# Substitutions in a nanobody against a HicB antitoxin

The target is a bacterial HicB family antitoxin from a type II toxin-antitoxin system.

Target sequence: MDRRTYTVLLEPDPERGGFTATVPAIPEVVTEGDDETHALAMAREAIELYLRYADEKGLPLPVEPEPFRLAVVEVNVEALAAAE

Starting nanobody: QVQLQESGGGLVQAGGSLKLSCTASGLTSSISAMGWFRQIARKKREFVASITRRSGRINYLDSVKGRFIISRDDAKNTLYLQMNSLKPEDTAVYYCAASPFANLLYDEDFYAYWGQGTQVTVSS

Predicted structure:
Amino acid sequence: MDRRTYTVLLEPDPERGGFTATVPAIPEVVTEGDDETHALAMAREAIELYLRYADEKGLPLPVEPEPFRLAVVEVNVEALAAAE
Amino acid sequence: QVQLQESGGGLVQAGGSLKLSCTASGLTSSISAMGWFRQIARKKREFVASITRRSGRINYLDSVKGRFIISRDDAKNTLYLQMNSLKPEDTAVYYCAASPFANLLYDEDFYAYWGQGTQVTVSS
């Protein structure tokens, strides 16, 4: 059994609820879920199908060699307001 | 773990219309998108149309644009394909398919679940 980890990005959908799920290491994988748990389950299923496709086609299997890092930056809103 | 069942195929004269249905059952929460493919004898299955479950994004094969309308009834877990202005070249076995992807929907390899197919025959 070969277990791999992939970072999944969950983008909330404020109009419909739920999330769009994307996978930075596998940009081809895009899916959707009704909530966070469901979106992660859909991402796992889509990743597994993609990896089988890649293996059958003789393509390199994507890897995520280092954990994805998240960061925040503070911006100056006064500069945006001055532009009005 | 998703079962798909097509219905509504049949024989129709050129210029006529048919409406195909596909009912999904089982673990339908595993579906991010559904689509229709068709197979003309001895050829690979050809993408016809797709619709994503949440975003409702629709794509069509160029040759059916303006004639075919894909739609979905979420409450009934049912996918439809309204086929208008039918031509003899639309004759095929039509397959319903479901995908965990919200993209790459033109490629049959990215659909995990398939119906048994329903025959559409368009006579001249």
């Amino acid at each position: 059994m070969d277990r791999r980890t992939y970072t999944v990005l969950l983008e909330p959908d404020p109009e419909r609820g739920g999330f769009t799920a994307t996978v930075p290491a596998i940009p081809e994988v895009v899916t959707e879920g009704d909530d966070e748990t469901h979106a992660l389950a859909m991402a796992r299923e889509a990743i597994e199908l993609y990896l089988r496709y890649a293996d059958e086609k003789g393509l390199p299997l994507p890897v995520e060699p280092e954990p994805f890092r998240l960061a925040v930056v503070e911006v100056n809103v006064e500069a945006l307001a001055a532009a009005e | 773990q998703v079962q798909l069942q097509e219905s509504g195929g049949g024989l129709v004269q050129a210029g006529g219309s048919l409406k195909l249905s596909c009912t999904a059952s089982g673990l339908t929460s595993s579906i991010s998108a559904m689509g229709w493919f068709r197979q003309i004898a001895r050829k690979k299955r050809e993408f016809v149309a797709s619709i994503t479950r949440r975003s409702g994004r629709i794509n069509y094969l160029d040759s059916v644009k303006g004639r075919f309308i894909i739609s979905r009834d979420d409450a009934k877990n049912t996918l439809y394909l309204q086929m208008n202005s039918l031509k003899p070249e639309d004759t095929a076995v039509y397959y319903c398919a479901a995908s965990p992807f919200a993209n790459l929907l033109y490629d049959e390899d990215f659909y995990a679940y398939w119906g048994q197919g329903t025959q559409v025959t368009v006579s001249s």

The site spans target strand V30–G33, nearby loops and a helical face from H38 to K57. Numbering is sequential along each chain, without an antibody scheme. All structures and binding effects here are computed predictions, and experiments might show otherwise. Each design is compared with the baseline, the best design so far.

## P100F

Q: Does the P100F variant bind less well than the starting nanobody?

A: Yes, predicted binding is weaker. In CDR3, P100 rests against target E45, A46 and L49, and its backbone hydrogen-bonds to target T31. The variant cannot be placed reliably; phenylalanine may be too bulky here.

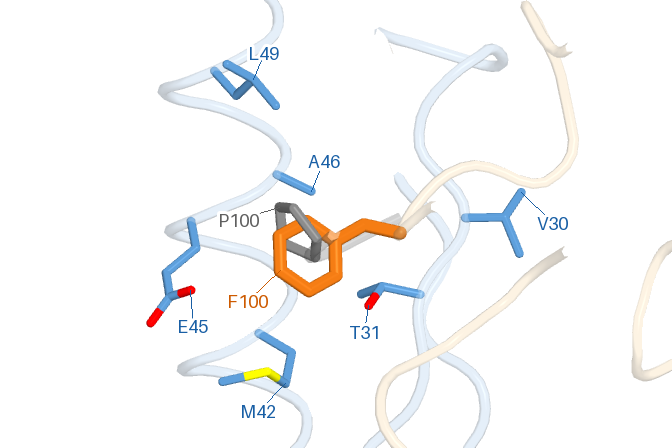
P100F near target T31, E45, A46 and L49, with the old side chain gray, the new one orange and target residues blue. Throughout, dashed lines are the polar contacts of just the one model drawn; a bond that most other predictions lack is treated as absent in the text.

## S32Y

Q: Does S32Y lose or gain affinity?

A: It loses predicted affinity. S32 in CDR1 hydrogen-bonds to target T31 and the backbone of target E32. No dependable pose emerges with tyrosine, perhaps because its ring lacks room.

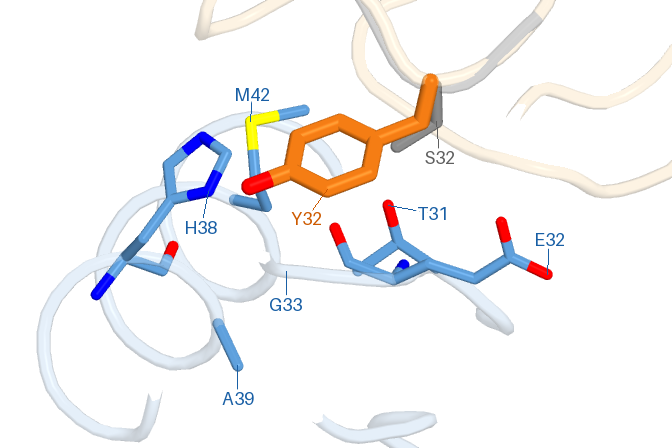
S32Y overlaid on the baseline pose, near target T31, E32, H38 and M42.

## L104Y and A112M

Q: With L104Y and A112M, is binding tightened or loosened?

A: Loosened, the model suggests. In CDR3, L104 lies against target E28, while A112 grazes target L49. The variant's placement is uncertain, and neither larger side chain can be blamed alone.

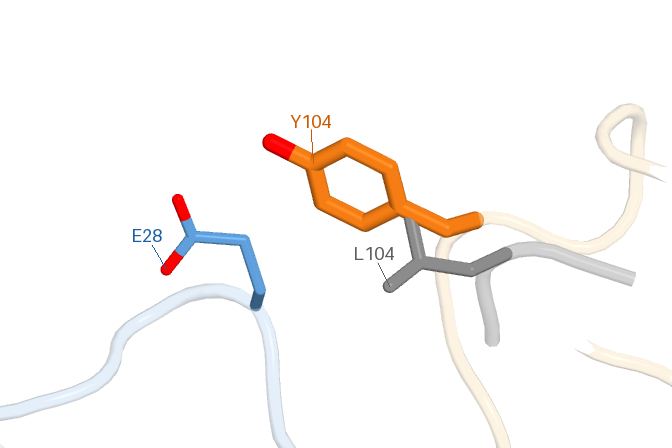
L104Y beside target E28.

## A102I

Q: Does the A102I variant bind less well than the baseline?

A: No, it is predicted to bind far better and becomes the baseline. This CDR3 position keeps its backbone pairing with target V30 and its packing against V30, T31 and E32. Branched isoleucine plausibly covers that strand more fully and favors an extended backbone. The gain comes despite losses elsewhere, including binder F101's contact with target Y50.

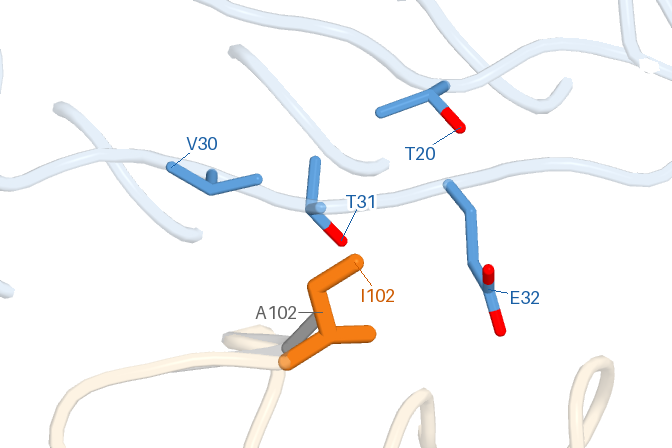
A102I beside target V30, T31 and E32.

## F101W

Q: Does F101W lose or gain affinity?

A: It suffers a large predicted loss. F101 in CDR3 nestles among target V29, A46 and L49. Tryptophan keeps these contacts, reaches target Y50 and hydrogen-bonds to the backbone of target A46. The added contacts do not explain the loss, though the larger ring may strain the fit.

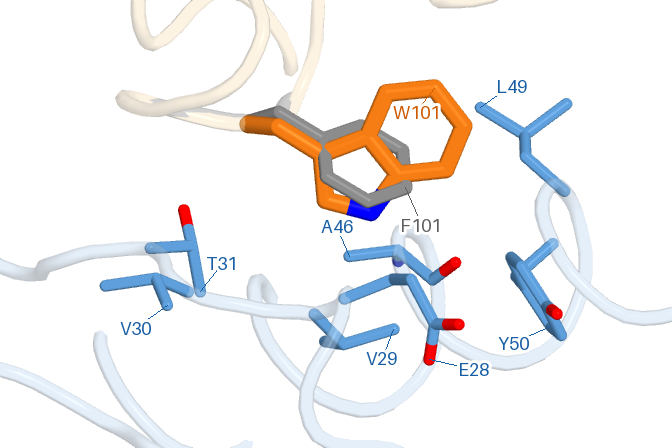
F101W among target V29, A46, L49 and Y50.

## N103G

Q: With N103G, is binding tightened or loosened?

A: Greatly loosened, by prediction. N103 in CDR3 hydrogen-bonds to the target backbone at E28 and V30 and packs against V30. Glycine retains only a glancing contact, so it probably removes an anchor and may make the loop floppier.

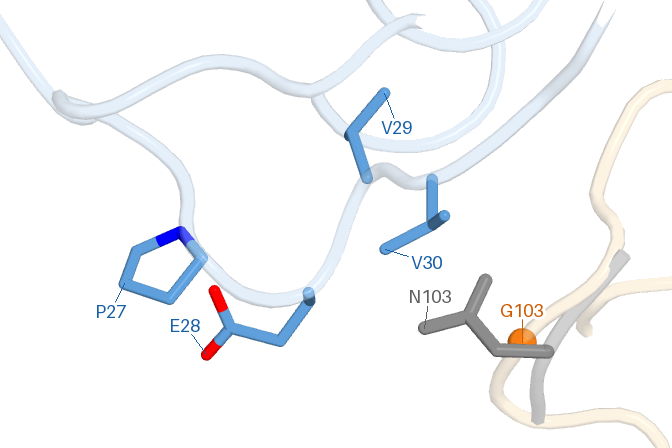
N103G beside target E28, V29 and V30.

## S32F and P100S

Q: Does the variant with S32F and P100S bind less well?

A: Yes, far less well in the model. Binder S32 and P100 both hydrogen-bond to target T31, and the proline also meets the helix. No reliable pose results. Crowding by phenylalanine, loss of proline's packing, or both could be responsible.

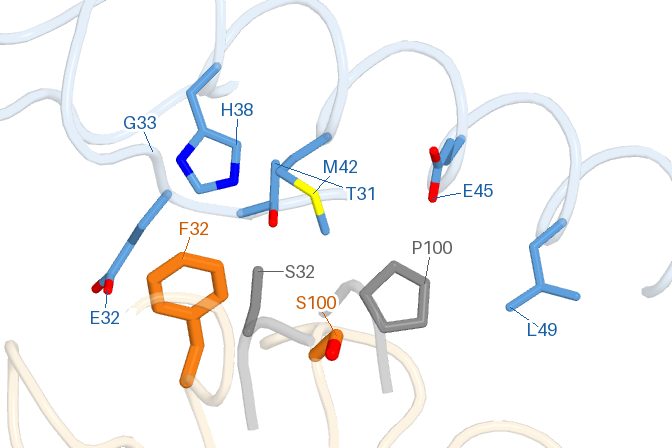
S32F and P100S near target T31, M42, E45 and L49.

## F110L

Q: Does F110L lose or gain affinity?

A: It gains predicted affinity and joins A102I in the baseline. F110 in CDR3 contacts target Y50 and Y53, whereas leucine keeps only Y53. Binder F101 now regains target Y50, and binder D107 engages target Y53, suggesting that the smaller side chain lets its neighbors settle.

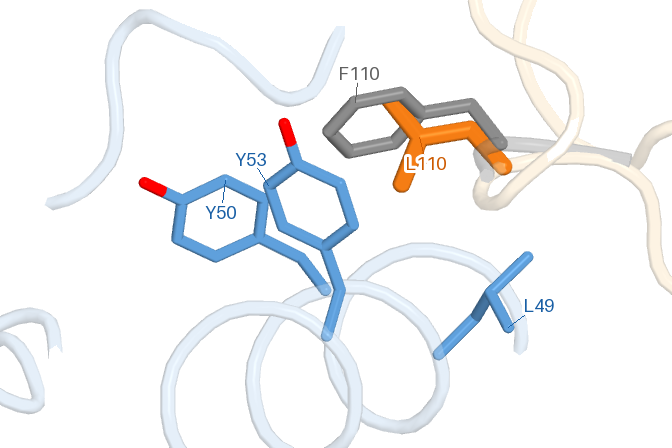
F110L beside target L49, Y50 and Y53.

## D107E

Q: With D107E, is binding tightened or loosened?

A: Seemingly neither in the prediction, so the baseline stays. D107 in CDR3 both packs against and hydrogen-bonds to target Y53. The longer glutamate keeps only the packing, which suggests that the hydrogen bond contributes little.

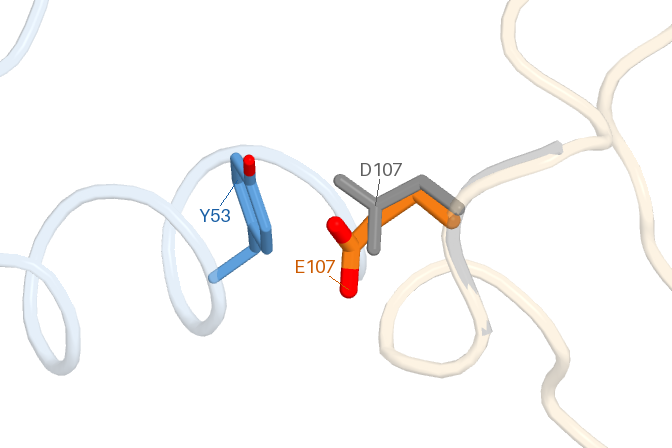
D107E beside target Y53.

## S30R

Q: Does the S30R variant bind less well than the baseline?

A: No, predicted binding is about equal, and serine stays. This CDR1 position trades a hydrogen bond to target E45 for packing and a salt bridge with it. The cost of desolvating and ordering arginine may cancel the attraction.

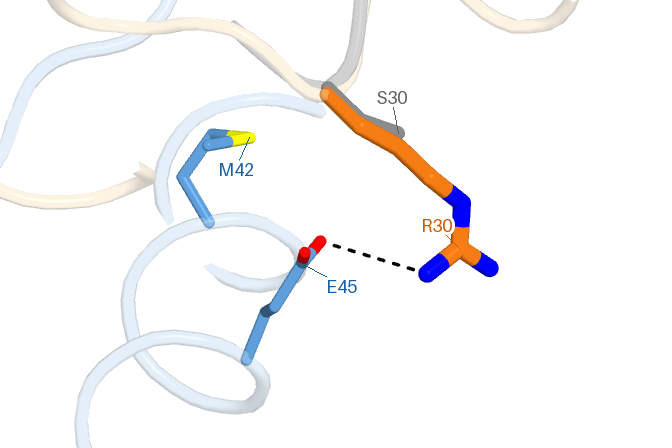
S30R near target M42 and E45.

## I31S and R53S

Q: Do I31S and R53S together lose or gain affinity?

A: Neither, as computed, and neither is kept. CDR1 position 31 only brushes target M42 with either residue. In CDR2, serine gives up R53's salt bridge to target D34, while nearby hydrogen bonds rearrange. That bridge appears dispensable in this combination.

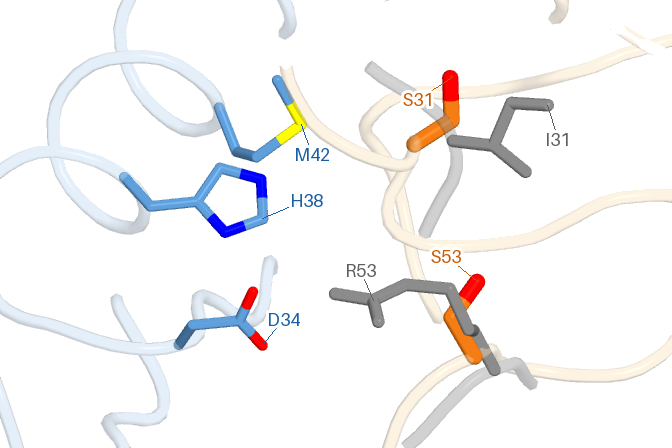
I31S and R53S near target D34, H38 and M42.

## S30W and N103V

Q: With S30W and N103V, is binding tightened or loosened?

A: Sharply loosened, the model indicates. Tryptophan replaces a hydrogen bond to target E45 with packing against M42 and E45. Valine still touches target V30 but loses asparagine's hydrogen bonds to the target backbone. This echoes N103G, although tryptophan may share the blame.

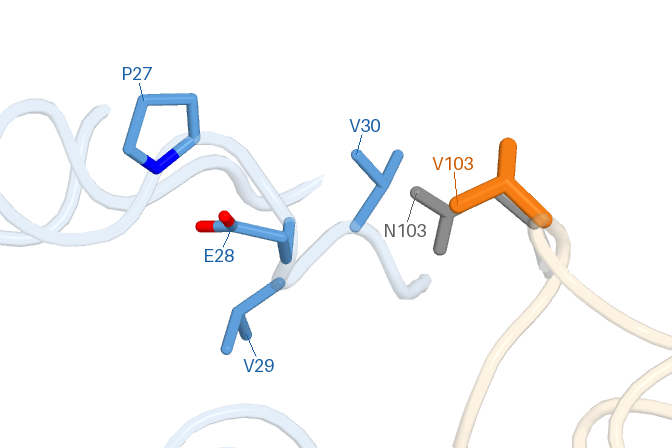
N103V beside target E28, V29 and V30.

## F101R

Q: Does the F101R variant bind less well?

A: Yes, it is expected to bind far less well. Phenylalanine's packing against target V29, A46, L49 and Y50 gives way to a hydrogen bond with the backbone of target E28. A charged side chain probably suits this hydrophobic patch poorly.

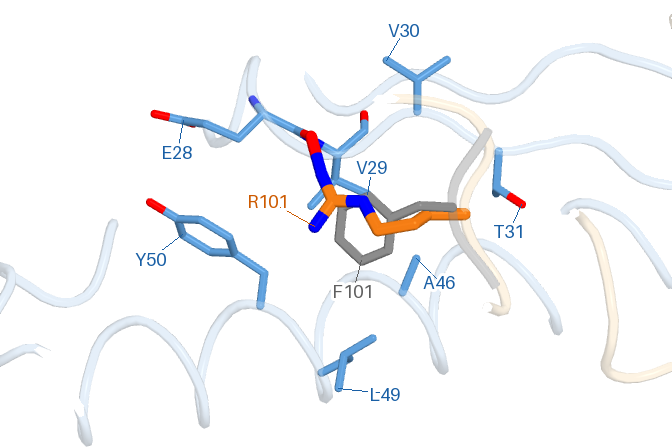
F101R near target E28, V29, A46, L49 and Y50.

## S32A and F101L

Q: Do S32A and F101L together lose or gain affinity?

A: They gain predicted affinity, and both enter the baseline. Alanine drops the hydrogen bond to target T31 and only skims the surface. Leucine keeps target V29 and A46 but lets go of L49 and Y50. Smaller nonpolar side chains may fit more comfortably, but the contacts do not establish this, and the credit cannot be divided.

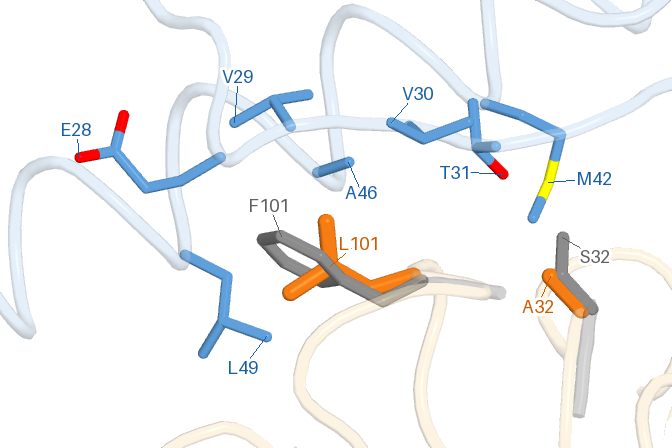
S32A and F101L near target V29, T31, M42 and A46.

## T28I and S30R

Q: With T28I and S30R, is binding tightened or loosened?

A: Apparently neither in the model, so the baseline stands. CDR1 position 28 makes no lasting target contact either way. Arginine lies against target E45 in place of serine's hydrogen bond, this time without a salt bridge.

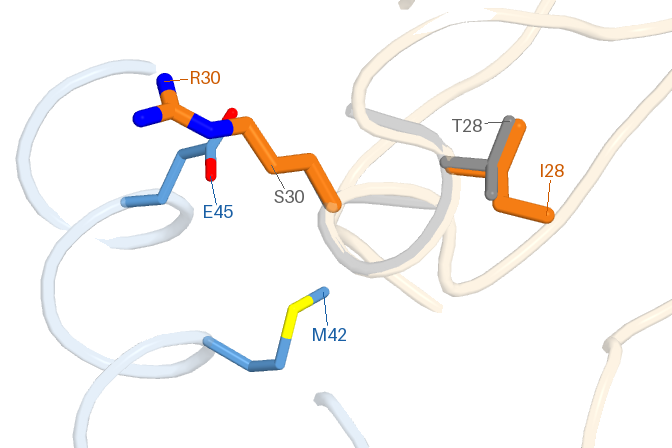
T28I and S30R with target M42 and E45.

## S30R and E108P

Q: Does the variant with S30R and E108P bind less well?

A: No, about as well by prediction, and the pair is not kept. Arginine swaps serine's hydrogen bond for packing and a salt bridge with target E45. CDR3 position 108 has no persistent target contact before or after, though neighboring D109 loses its packing against target K57.

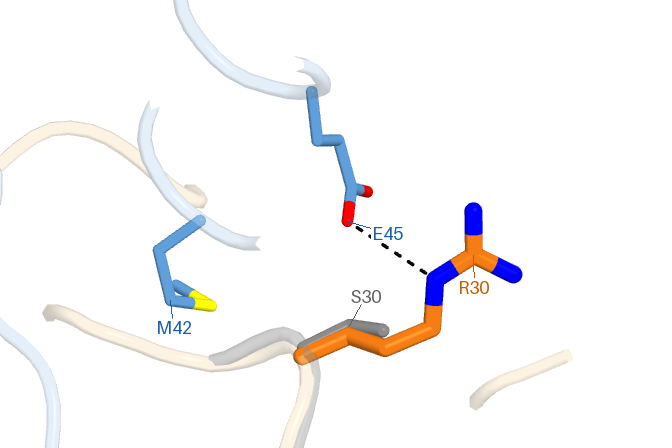
S30R beside target M42 and E45.

## L104P

Q: Does L104P lose or gain affinity?

A: It loses predicted affinity. Proline abandons leucine's contact with target E28, and binder N103 stops packing against target V30, possibly because the loop is distorted. New salt bridges from binder R54 to target D13 and E32 seem not to compensate.

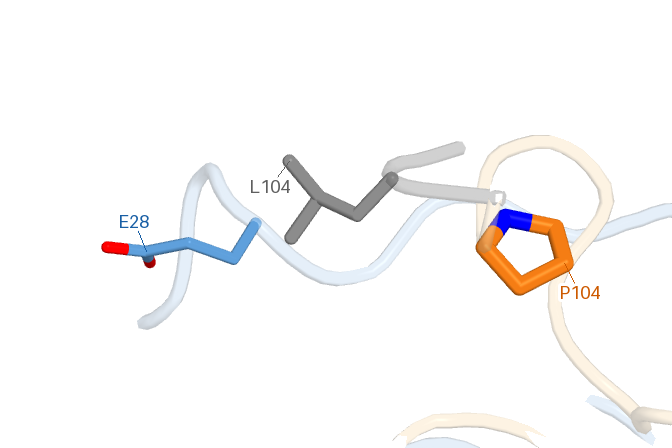
L104P beside target E28.

## The final design and what the target wants

The best design carries S32A, F101L, A102I and F110L. It is predicted to bind far better than the start, with a confidently modelled interface.

Final sequence: QVQLQESGGGLVQAGGSLKLSCTASGLTSSIAAMGWFRQIARKKREFVASITRRSGRINYLDSVKGRFIISRDDAKNTLYLQMNSLKPEDTAVYYCAASPLINLLYDEDLYAYWGQGTQVTVSS

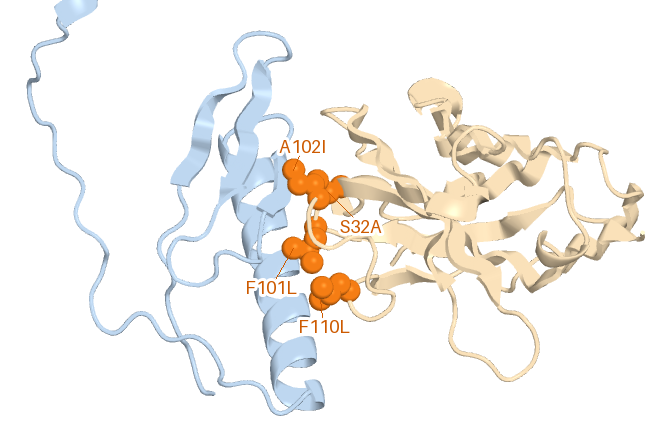
The final complex, with the target pale blue, the binder pale orange and the substituted side chains as orange spheres.

The predictions favor an interface built on binder positions 100–104. P100 sits against the target helix, and I102, the source of the largest gain, pairs with and covers the target strand. Position 101 favors a moderately sized hydrophobic residue, with leucine doing best alongside a small alanine at 32. Asparagine is preferred at 103, although only its packing against target V30 persists in the final model, and leucine at 104 covers target E28.

Around this core, binder D107, D109 and L110 gather at target Y53, with leucine preferred to phenylalanine at 110. Binder D109 and R54 form salt bridges with target K57 and D34 respectively, though neither is tested by substitution.

The predictions disfavor phenylalanine at binder position 100, tyrosine at 32, tryptophan or arginine at 101, glycine at 103 and proline at 104. An added salt bridge from position 30 brings no clear benefit. Overall, they favor well-sized nonpolar side chains over extra bulk or charge.